# Tuning an antibody Fv against the ribonuclease P protein component from Desulfobacterales

Target, ribonuclease P protein component (possibly one domain of it): MEHTAPTIRHRFSKDDRLLARAEFVHLATNAPRVSDRYFIAFFASAKKQNSRIGITVSRKVGNAVTRNRIKRLAREFFRHHRNMLTRPLDVHLIAKREAAGSGGQTVFLSLENIFRRIESFKK

Starting antibody Fv, heavy and light chains: VH: EVQLVESGGGVVQPGRSLRLSCAASGFTISSSPMHWVRQAPGKGPEWVAVIQYDGSNKHSADSVKGRFTISRDNSFNTLYLQMNSLGPEDTAVYYCAREGQIDLKDGDYDIEDFWGQGTLVTVSS VL: QSVLTQPPSVSGAPGQRVTISCTGSSSYIGAGEIVHWYQQLPGRAPKLLIFDDDERASGVPDRFSGSKSGTSASLAITGLQTEDEAYYYCQSETGPFQIWVFGGGTKVTVL

The two are predicted to dock like this:
Amino acid sequence: MEHTAPTIRHRFSKDDRLLARAEFVHLATNAPRVSDRYFIAFFASAKKQNSRIGITVSRKVGNAVTRNRIKRLAREFFRHHRNMLTRPLDVHLIAKREAAGSGGQTVFLSLENIFRRIESFKK
Amino acid sequence: EVQLVESGGGVVQPGRSLRLSCAASGFTISSSPMHWVRQAPGKGPEWVAVIQYDGSNKHSADSVKGRFTISRDNSFNTLYLQMNSLGPEDTAVYYCAREGQIDLKDGDYDIEDFWGQGTLVTVSS
Amino acid sequence: QSVLTQPPSVSGAPGQRVTISCTGSSSYIGAGEIVHWYQQLPGRAPKLLIFDDDERASGVPDRFSGSKSGTSASLAITGLQTEDEAYYYCQSETGPFQIWVFGGGTKVTVL
């Protein structure tokens, strides 16, 4: 049985994820940010050819199941919407407490709005 | 205990300069964006300027651009506002304010902004 | 001209509910920007009351609540008390530079 994957499926690879600890600290202390009710997003010009995403979810937000769900939703969003970023950016997300009770569509709308606001920023 | 204490206000003549200081305690000033906000008599607050985490990223209101400069000294944990070419329209109580902080290690955050009690600047001839 | 529009005044009797609106354009509140609320008692500095649209600041009683929908935010005060007589300001933030904008303020009068 031949397994043919659709060409539209986007992968989230090792190169797409989690900034090194030093990069994370640098982003949070030196980069512009945008935020809404669900997330705080720090962003800067990427250090690699492609955009990368990191996400931190505090224990204040919820238990391990909840935190992992939020991380998966953010990474799923990035897989499908990374082309909203027309230049390579490193983006680090901090989830807020309100993300814990939110459905996937709400999280996606929040992140879409955040990415649109990031893209409106001219360097 | 977080505290912000503004000083350096006073009565000055139009065209003169004044430097405001905001001494911070209970937190490290470089760990949060810091703001100046002013409130003219009988009016609501007006945002004046912000300095970001790294100190090089600064923005100010159009009404003060080119005349006012926000800065900070991390060694003394102090925020400054250099005000040049003062006019009567600059008469106000000037507040410094701290944006909420984020613990970068685990994403724990305090999003409550904190304001000082203000210092009065009066520009009159 | 204030970017965030508030009614100049509202009033209510003790024990009643009052609401204060804060309306911005689609470029501010409608773009998903966070709204904060400040209380200013006579002769005092503004004090943070509600942050992040609907979260009460430390020490703020639960009779104060915030909400946001579309291009508008609202502060509600239930069980109105004489000490609630003050000016109330909404505040939002624009762009990646953390530029703050304030509403013109609403005087709450307790009858």

Every structure and every ranking below is a computed prediction of interface quality, and no experiment stands behind any of them. Residues are numbered sequentially along each chain, with H: for the antibody heavy chain and L: for the light chain.

## H:Asp108Tyr with L:Pro96Ser

This variant carried two substitutions. H:Asp108, in CDR-H3, packed against target Lys60 in the parent sequence. L:Pro96, in CDR-L3, sat against a nonpolar patch made by target Pro32, Phe43 and Phe121.

The variant scored far below the parent sequence, which stayed in place. Neither H:Tyr108 nor L:Ser96 settled into a trustworthy predicted position, so their new contacts cannot be read. The pair gave up a negative charge beside a lysine and a nonpolar side chain beside a nonpolar patch. Either loss might have contributed, and the variant does not separate them.

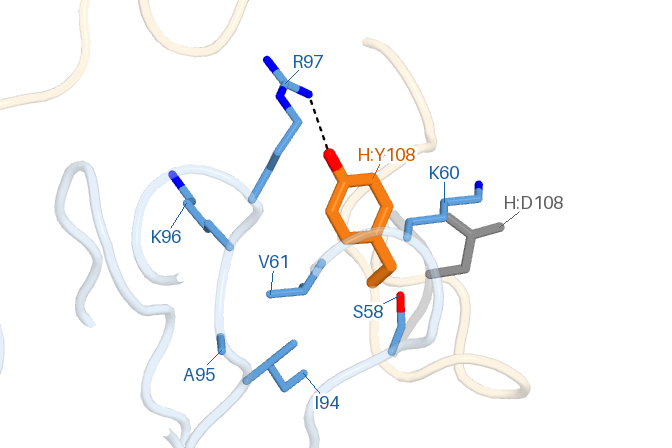
Close-up of H:Asp108Tyr near target Lys60, Lys96 and Arg97, with the old side chain in gray, the new one in orange and the target's residues in blue. Dashes in these pictures mark polar contacts in a single prediction; the text counts only contacts that most of the models share.

## L:Ala31Tyr with L:Ile34Trp

Both substitutions fell in CDR-L1, and both put a large aromatic side chain in place of a smaller one. In the parent sequence, the backbone of L:Ala31 hydrogen-bonded to target Asn113, while L:Ile34 packed against target Ser35 and Asp36.

In silico, the variant underperformed by a wide margin, and the parent sequence was kept. The model again offered no reliable placement for either new residue. The added bulk may have been hard to fit in this loop, but that is only an inference, and the two positions were not tested apart.

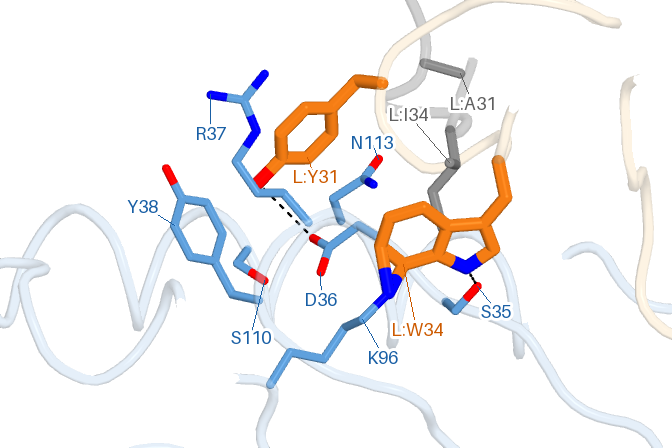
Close-up of L:Ile34Trp and L:Ala31Tyr, with target Ser35, Asp36 and Asn113 among the residues shown.

## H:Ser32Tyr with H:Ile111Leu

Here a CDR-H1 residue and a CDR-H3 residue changed together. Neither H:Ser32 nor H:Ile111 had a steady contact with the target in the parent sequence.

The variant ranked higher and became the new parent sequence. Its new side chains do not show why: H:Tyr32 still had no steady target contact, and H:Leu111 only grazed target Lys96. The differences lay in neighboring CDR-H3 residues. H:Ile102 now packed on target Arg33, and H:Leu104 gained target Phe42 and Ile94 while giving up Phe24. The substitutions may have acted indirectly through the loop, but credit cannot be assigned to either one.

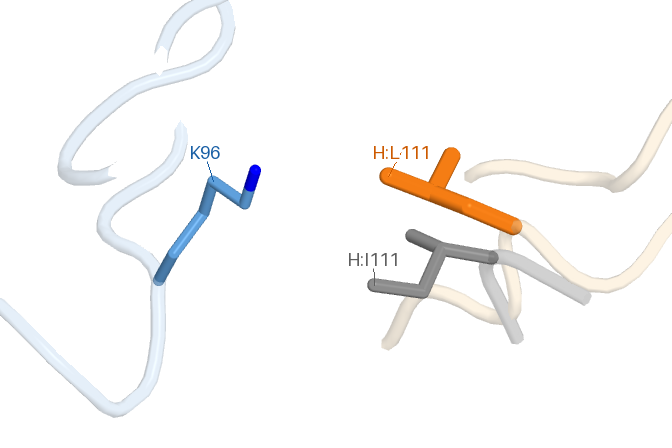
Close-up of H:Ile111Leu beside target Lys96.

## H:Tyr109Asn with L:Pro96Ala

H:Tyr109, in CDR-H3, packed on target Ile40 and Lys96, and its side chain hydrogen-bonded to the backbone of Arg97. L:Pro96 still covered target Pro32, Phe43 and Phe121, and its backbone paired with that of Arg33. The variant shortened both side chains, to asparagine and alanine.

This combination was predicted to be strongly damaging, and the parent sequence did not change. Neither new residue had a dependable modelled position. Asparagine is polar but lacks the aromatic ring that had covered Ile40 and Lys96, which is one plausible cause. On this evidence alone, the alanine could equally have been responsible.

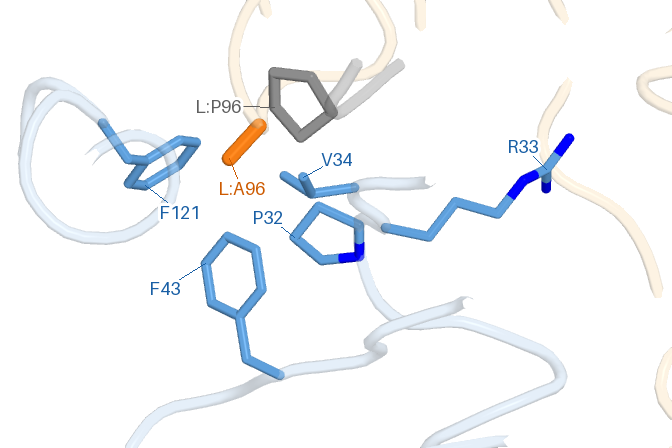
Close-up of L:Pro96Ala with target Pro32, Arg33, Phe43 and Phe121.

## H:Gln52Phe

H:Gln52 lies in CDR-H2 and made no steady contact with the target. The variant replaced this polar side chain with an aromatic one.

The ranking was essentially unchanged, so the substitution was not adopted. H:Phe52 found no steady target contact either, which fits a position too remote for its chemistry to matter much to the target.

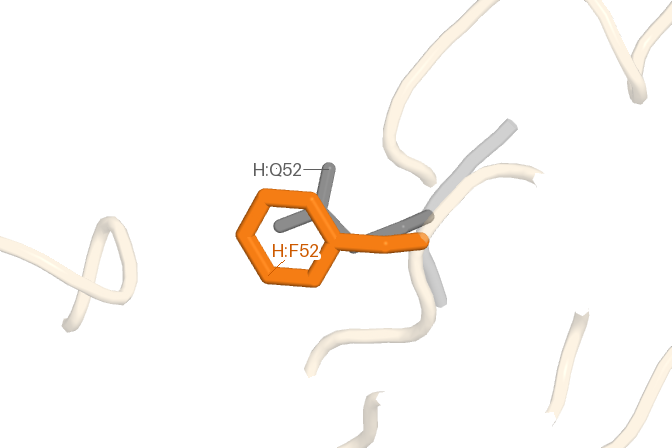
Close-up of H:Gln52Phe, where no target residue is close enough to be shown.

## H:Glu99Asp

H:Glu99, in CDR-H3, formed a salt bridge with target Arg33. Aspartate has the same negative charge on a shorter side chain.

The variant outperformed the parent sequence in silico and replaced it. Yet the direct contact became weaker: H:Asp99 only brushed Arg33. Elsewhere, the side chain of H:Asn57 gained a hydrogen bond to the backbone of target Asn30. The shorter side chain can account for the looser contact with Arg33, but the contacts do not clearly explain the better ranking.

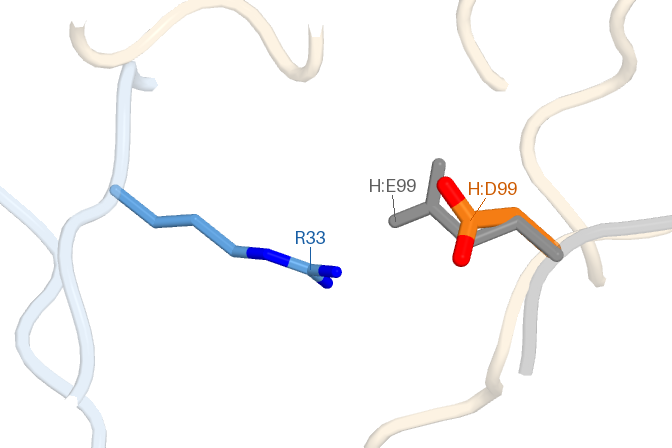
Close-up of H:Glu99Asp beside target Arg33.

## L:Glu33Asp with L:Trp100Met

L:Glu33, in CDR-L1, held a salt bridge with target Arg117. L:Trp100, in CDR-L3, had no steady target contact. The variant shortened the acid and replaced the tryptophan with methionine.

The pair was predicted to be tolerated, ranking level with the parent sequence, which was retained. L:Asp33 kept the salt bridge with Arg117, as might be expected when the charge is preserved, and L:Met100 remained without a steady contact. A separate salt bridge, from L:Glu93 to target Arg33, was lost without a visible penalty.

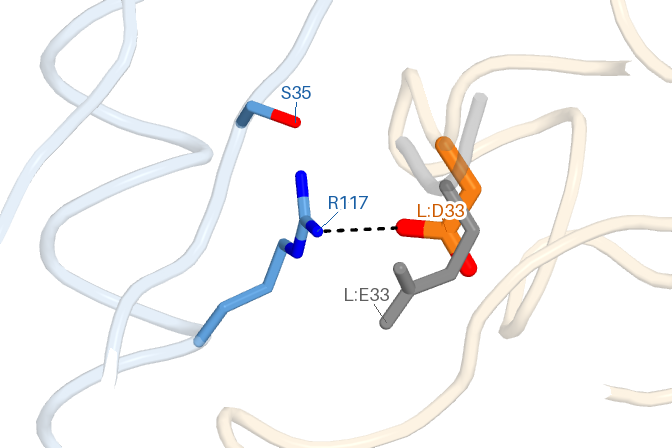
Close-up of L:Glu33Asp with target Ser35 and Arg117.

## H:Gln52Phe in the H:Asp99 background

The same CDR-H2 substitution was tested on the newer parent sequence. H:Gln52 still had no steady contact with the target.

Once more the variant neither gained nor lost appreciable ground, and the parent sequence stood. H:Phe52 also touched nothing steadily. The model did drop a hydrogen bond from H:Ser56 to target Asn30 and the salt bridge from L:Glu33 to Arg117, although the ranking hardly responded. Across two backgrounds, then, this position appeared indifferent to the exchange.

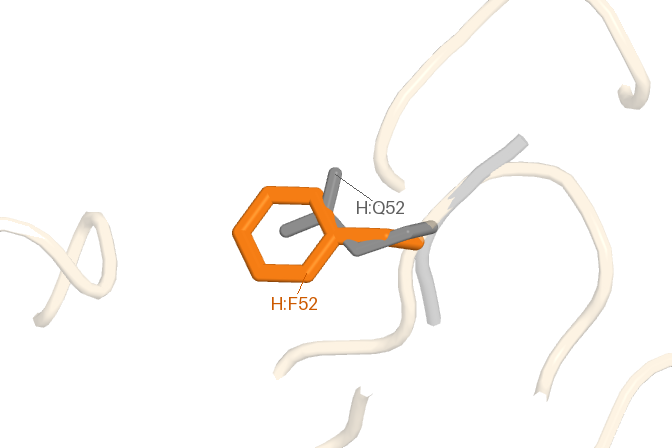
Close-up of H:Gln52Phe in the later background, with no target residue close enough to be shown.

## L:Gly95Leu with L:Pro96Arg

These neighbors sit in CDR-L3. L:Gly95 made only slight contact with target Arg33, while L:Pro96 retained its nonpolar packing on Pro32, Phe43 and Phe121 and its backbone pairing with Arg33. The variant introduced a larger nonpolar residue followed by a long, positively charged one.

It ranked far lower, leaving the parent sequence in place. The whole predicted binding pose shifted. H:Leu95 is not involved here; it was L:Leu95 that packed on Pro32 and Phe121, while L:Arg96 merely grazed Asn30. Some CDR-H3 contacts were gained, but the L:Glu33 salt bridge with Arg117 and the CDR-H2 hydrogen bonds to Asn30 disappeared. A bulky, charged arginine seems poorly suited to the nonpolar patch, though the leucine may share the blame.

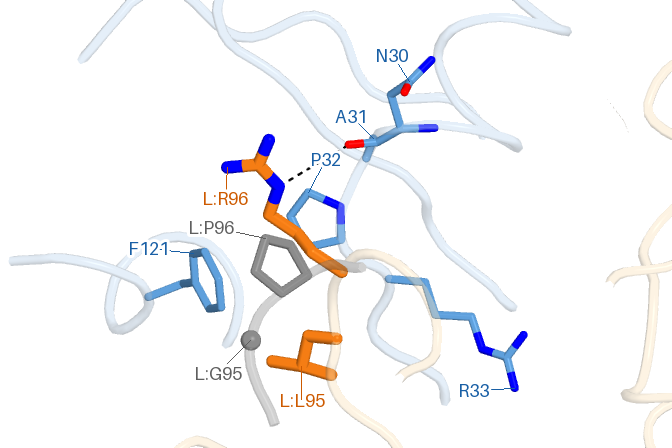
Close-up of L:Pro96Arg and L:Gly95Leu, with the old binder laid onto the new pose and target Asn30, Pro32, Arg33 and Phe121 among the residues shown.

## H:Asn57Leu

H:Asn57, in CDR-H2, used its side chain to hydrogen-bond to the backbone of target Asn30. Leucine cannot make that bond through its side chain.

The outcome was about even with the parent sequence, which remained the reference. H:Leu57 lightly touched target Ala31 and Pro32, and H:Leu104 gained packing on Phe24. The hydrogen bond to Asn30 therefore looked dispensable in the prediction, perhaps because nonpolar contacts made up for it.

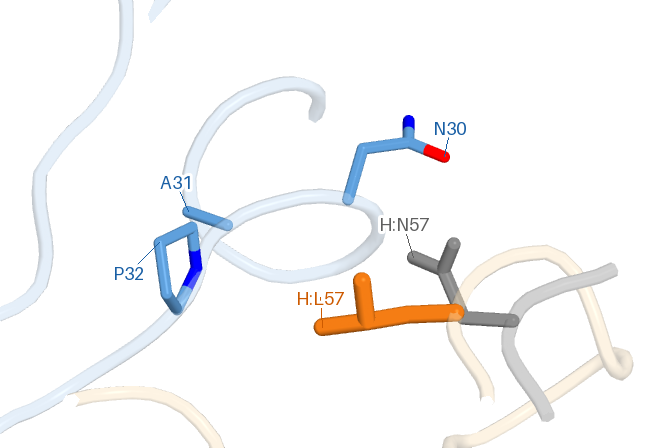
Close-up of H:Asn57Leu near target Asn30, Ala31 and Pro32.

## H:Tyr109Trp

This variant changed H:Tyr109 alone. The tyrosine packed on target Ile40 and Lys96 and hydrogen-bonded through its side chain to the backbone of Arg97. Tryptophan is also aromatic, but larger.

The substitution was predicted to be severely damaging, and the parent sequence held. H:Trp109 actually touched more of the target, packing on Ile40, Lys60, Val61, Ala95, Lys96 and Arg97, with a backbone hydrogen bond to Lys60. It lost the side-chain hydrogen bond to Arg97, however, and contacts in CDR-H2 and CDR-L3 vanished too. The extra size may have disturbed the surrounding fit; wider contact at one residue did not compensate.

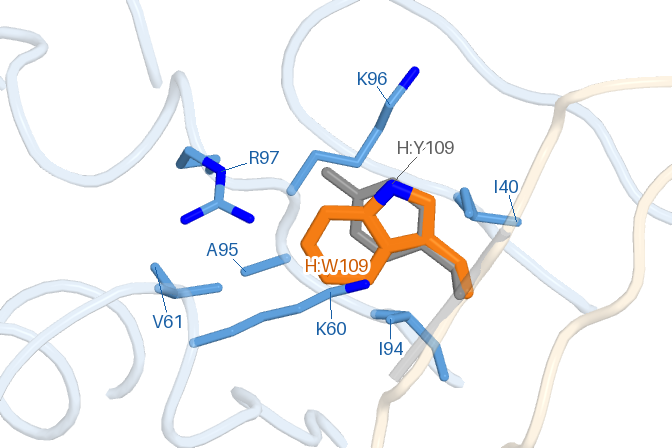
Close-up of H:Tyr109Trp with target Ile40, Lys60, Lys96 and Arg97 among the residues shown.

## H:Asp106Ser with L:Asp52Leu

Both substitutions removed a negative charge. H:Asp106, in CDR-H3, lightly touched target Thr56, Val57 and Ser58. L:Asp52, in CDR-L2, formed a salt bridge with target Lys96.

The variant fell far below the parent sequence and was set aside. H:Ser106 kept the same light contacts, whereas L:Leu52 only grazed Lys96. The nearby salt bridge from L:Asp54 to Arg37 was also lost. Replacing an acid with a nonpolar residue beside a lysine is a likely contributor, but the serine was never tested separately.

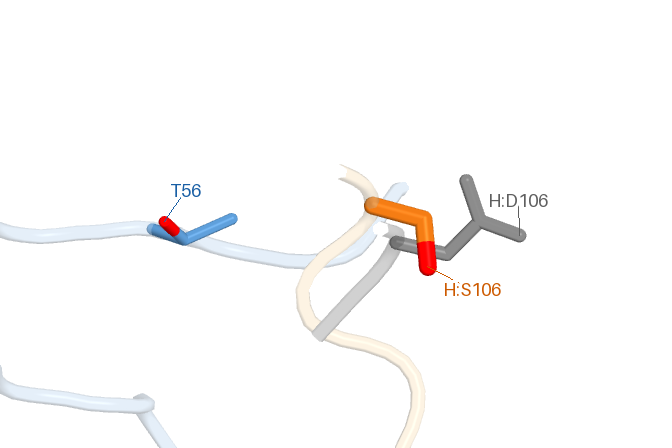
Close-up of H:Asp106Ser beside target Thr56.

## H:Gln101Tyr with L:Pro96Ala

H:Gln101, in CDR-H3, had no steady target contact. L:Pro96 packed on Pro32, Phe43 and Phe121 and paired through its backbone with Arg33. The variant combined a new tyrosine with the alanine seen earlier beside H:Tyr109Asn.

This pair was predicted to be advantageous and became the parent sequence. L:Ala96 preserved every listed contact of the proline, consistent with a small nonpolar residue suiting the patch. H:Tyr101 made no steady contact, while L:Ala31 and L:Glu33 gained packing on Arg117. The share due to each substitution is unknown. Still, alanine at L:96 is evidently not ruinous in this background, which shifts suspicion for the earlier failure toward H:Tyr109Asn.

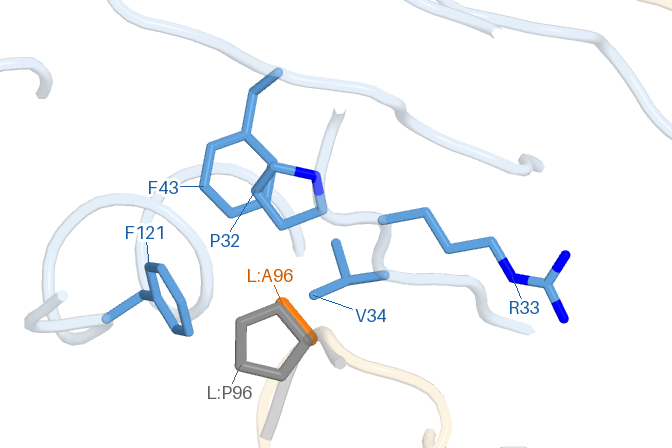
Close-up of L:Pro96Ala in the later background, with target Pro32, Arg33, Phe43 and Phe121 among the residues shown.

## H:Ser56Asp with H:Asp99Lys

H:Ser56, in CDR-H2, lightly touched target Asn30, and H:Asp99 brushed Arg33. The variant added an acid at the first position and reversed the charge at the second.

It scored far below the parent sequence, which was kept. H:Asp56 lost its steady contact. H:Lys99 packed on Arg33 but placed two positive charges close together, a plausible source of trouble. L:Ala31 also lost its contacts with Arg117. The effect of H:Ser56Asp was not isolated.

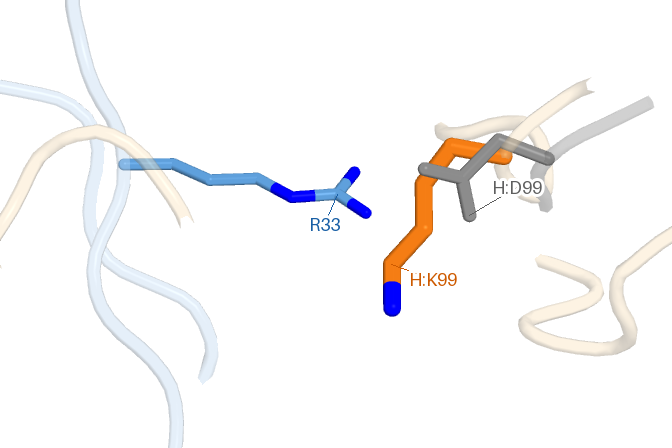
Close-up of H:Asp99Lys beside target Arg33.

## The best design

The highest-ranked sequence was the one carrying H:Ser32Tyr, H:Glu99Asp, H:Gln101Tyr, H:Ile111Leu and L:Pro96Ala. It ranked far above the starting design, with a confidently predicted interface.

Final antibody Fv, heavy and light chains: VH: EVQLVESGGGVVQPGRSLRLSCAASGFTISSYPMHWVRQAPGKGPEWVAVIQYDGSNKHSADSVKGRFTISRDNSFNTLYLQMNSLGPEDTAVYYCARDGYIDLKDGDYDLEDFWGQGTLVTVSS VL: QSVLTQPPSVSGAPGQRVTISCTGSSSYIGAGEIVHWYQQLPGRAPKLLIFDDDERASGVPDRFSGSKSGTSASLAITGLQTEDEAYYYCQSETGAFQIWVFGGGTKVTVL

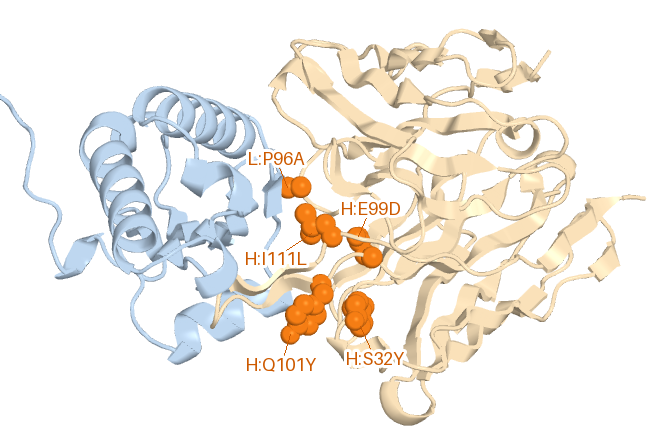
The whole final complex, with the target in pale blue, the binder in pale orange and the side chains that differ from the start as orange spheres.

## What this target wants from a binder

The predictions favor a nonpolar center surrounded by acids. In CDR-H3, H:Ile102 and H:Leu104 cover target residues including Ile40, Phe42 and Ile94; neither was substituted, so keeping them nonpolar rests on their contacts alone. H:Tyr109 is the clearest position to preserve: tryptophan alone was strongly unfavorable, and asparagine failed as part of a pair.

At L:96, a small nonpolar residue is favored against Pro32, Phe43 and Phe121. Alanine appeared in one failed pair and one successful pair, while serine and arginine appeared only in failed pairs.

Around that center, the target presents Arg33, Arg37, Lys60, Lys96 and Arg117, in keeping with a protein that binds RNA. Acids suit these neighbors: H:Asp108 near Lys60, L:Asp52 near Lys96, L:Asp54 near Arg37, and L:Glu33 near Arg117, where aspartate was also tolerated. At H:99, aspartate ranked above glutamate, and lysine failed in a pair. The evidence for retaining acids at H:108 and L:52 likewise comes from paired substitutions.

The predictions advise against adding positive charge beside these basic residues, or large aromatics at L:31 and L:34, though the latter were tested only together. H:52 and H:57 look more permissive. Finally, some gains came with substitutions that barely touched the target, so direct contacts alone do not explain the ranking.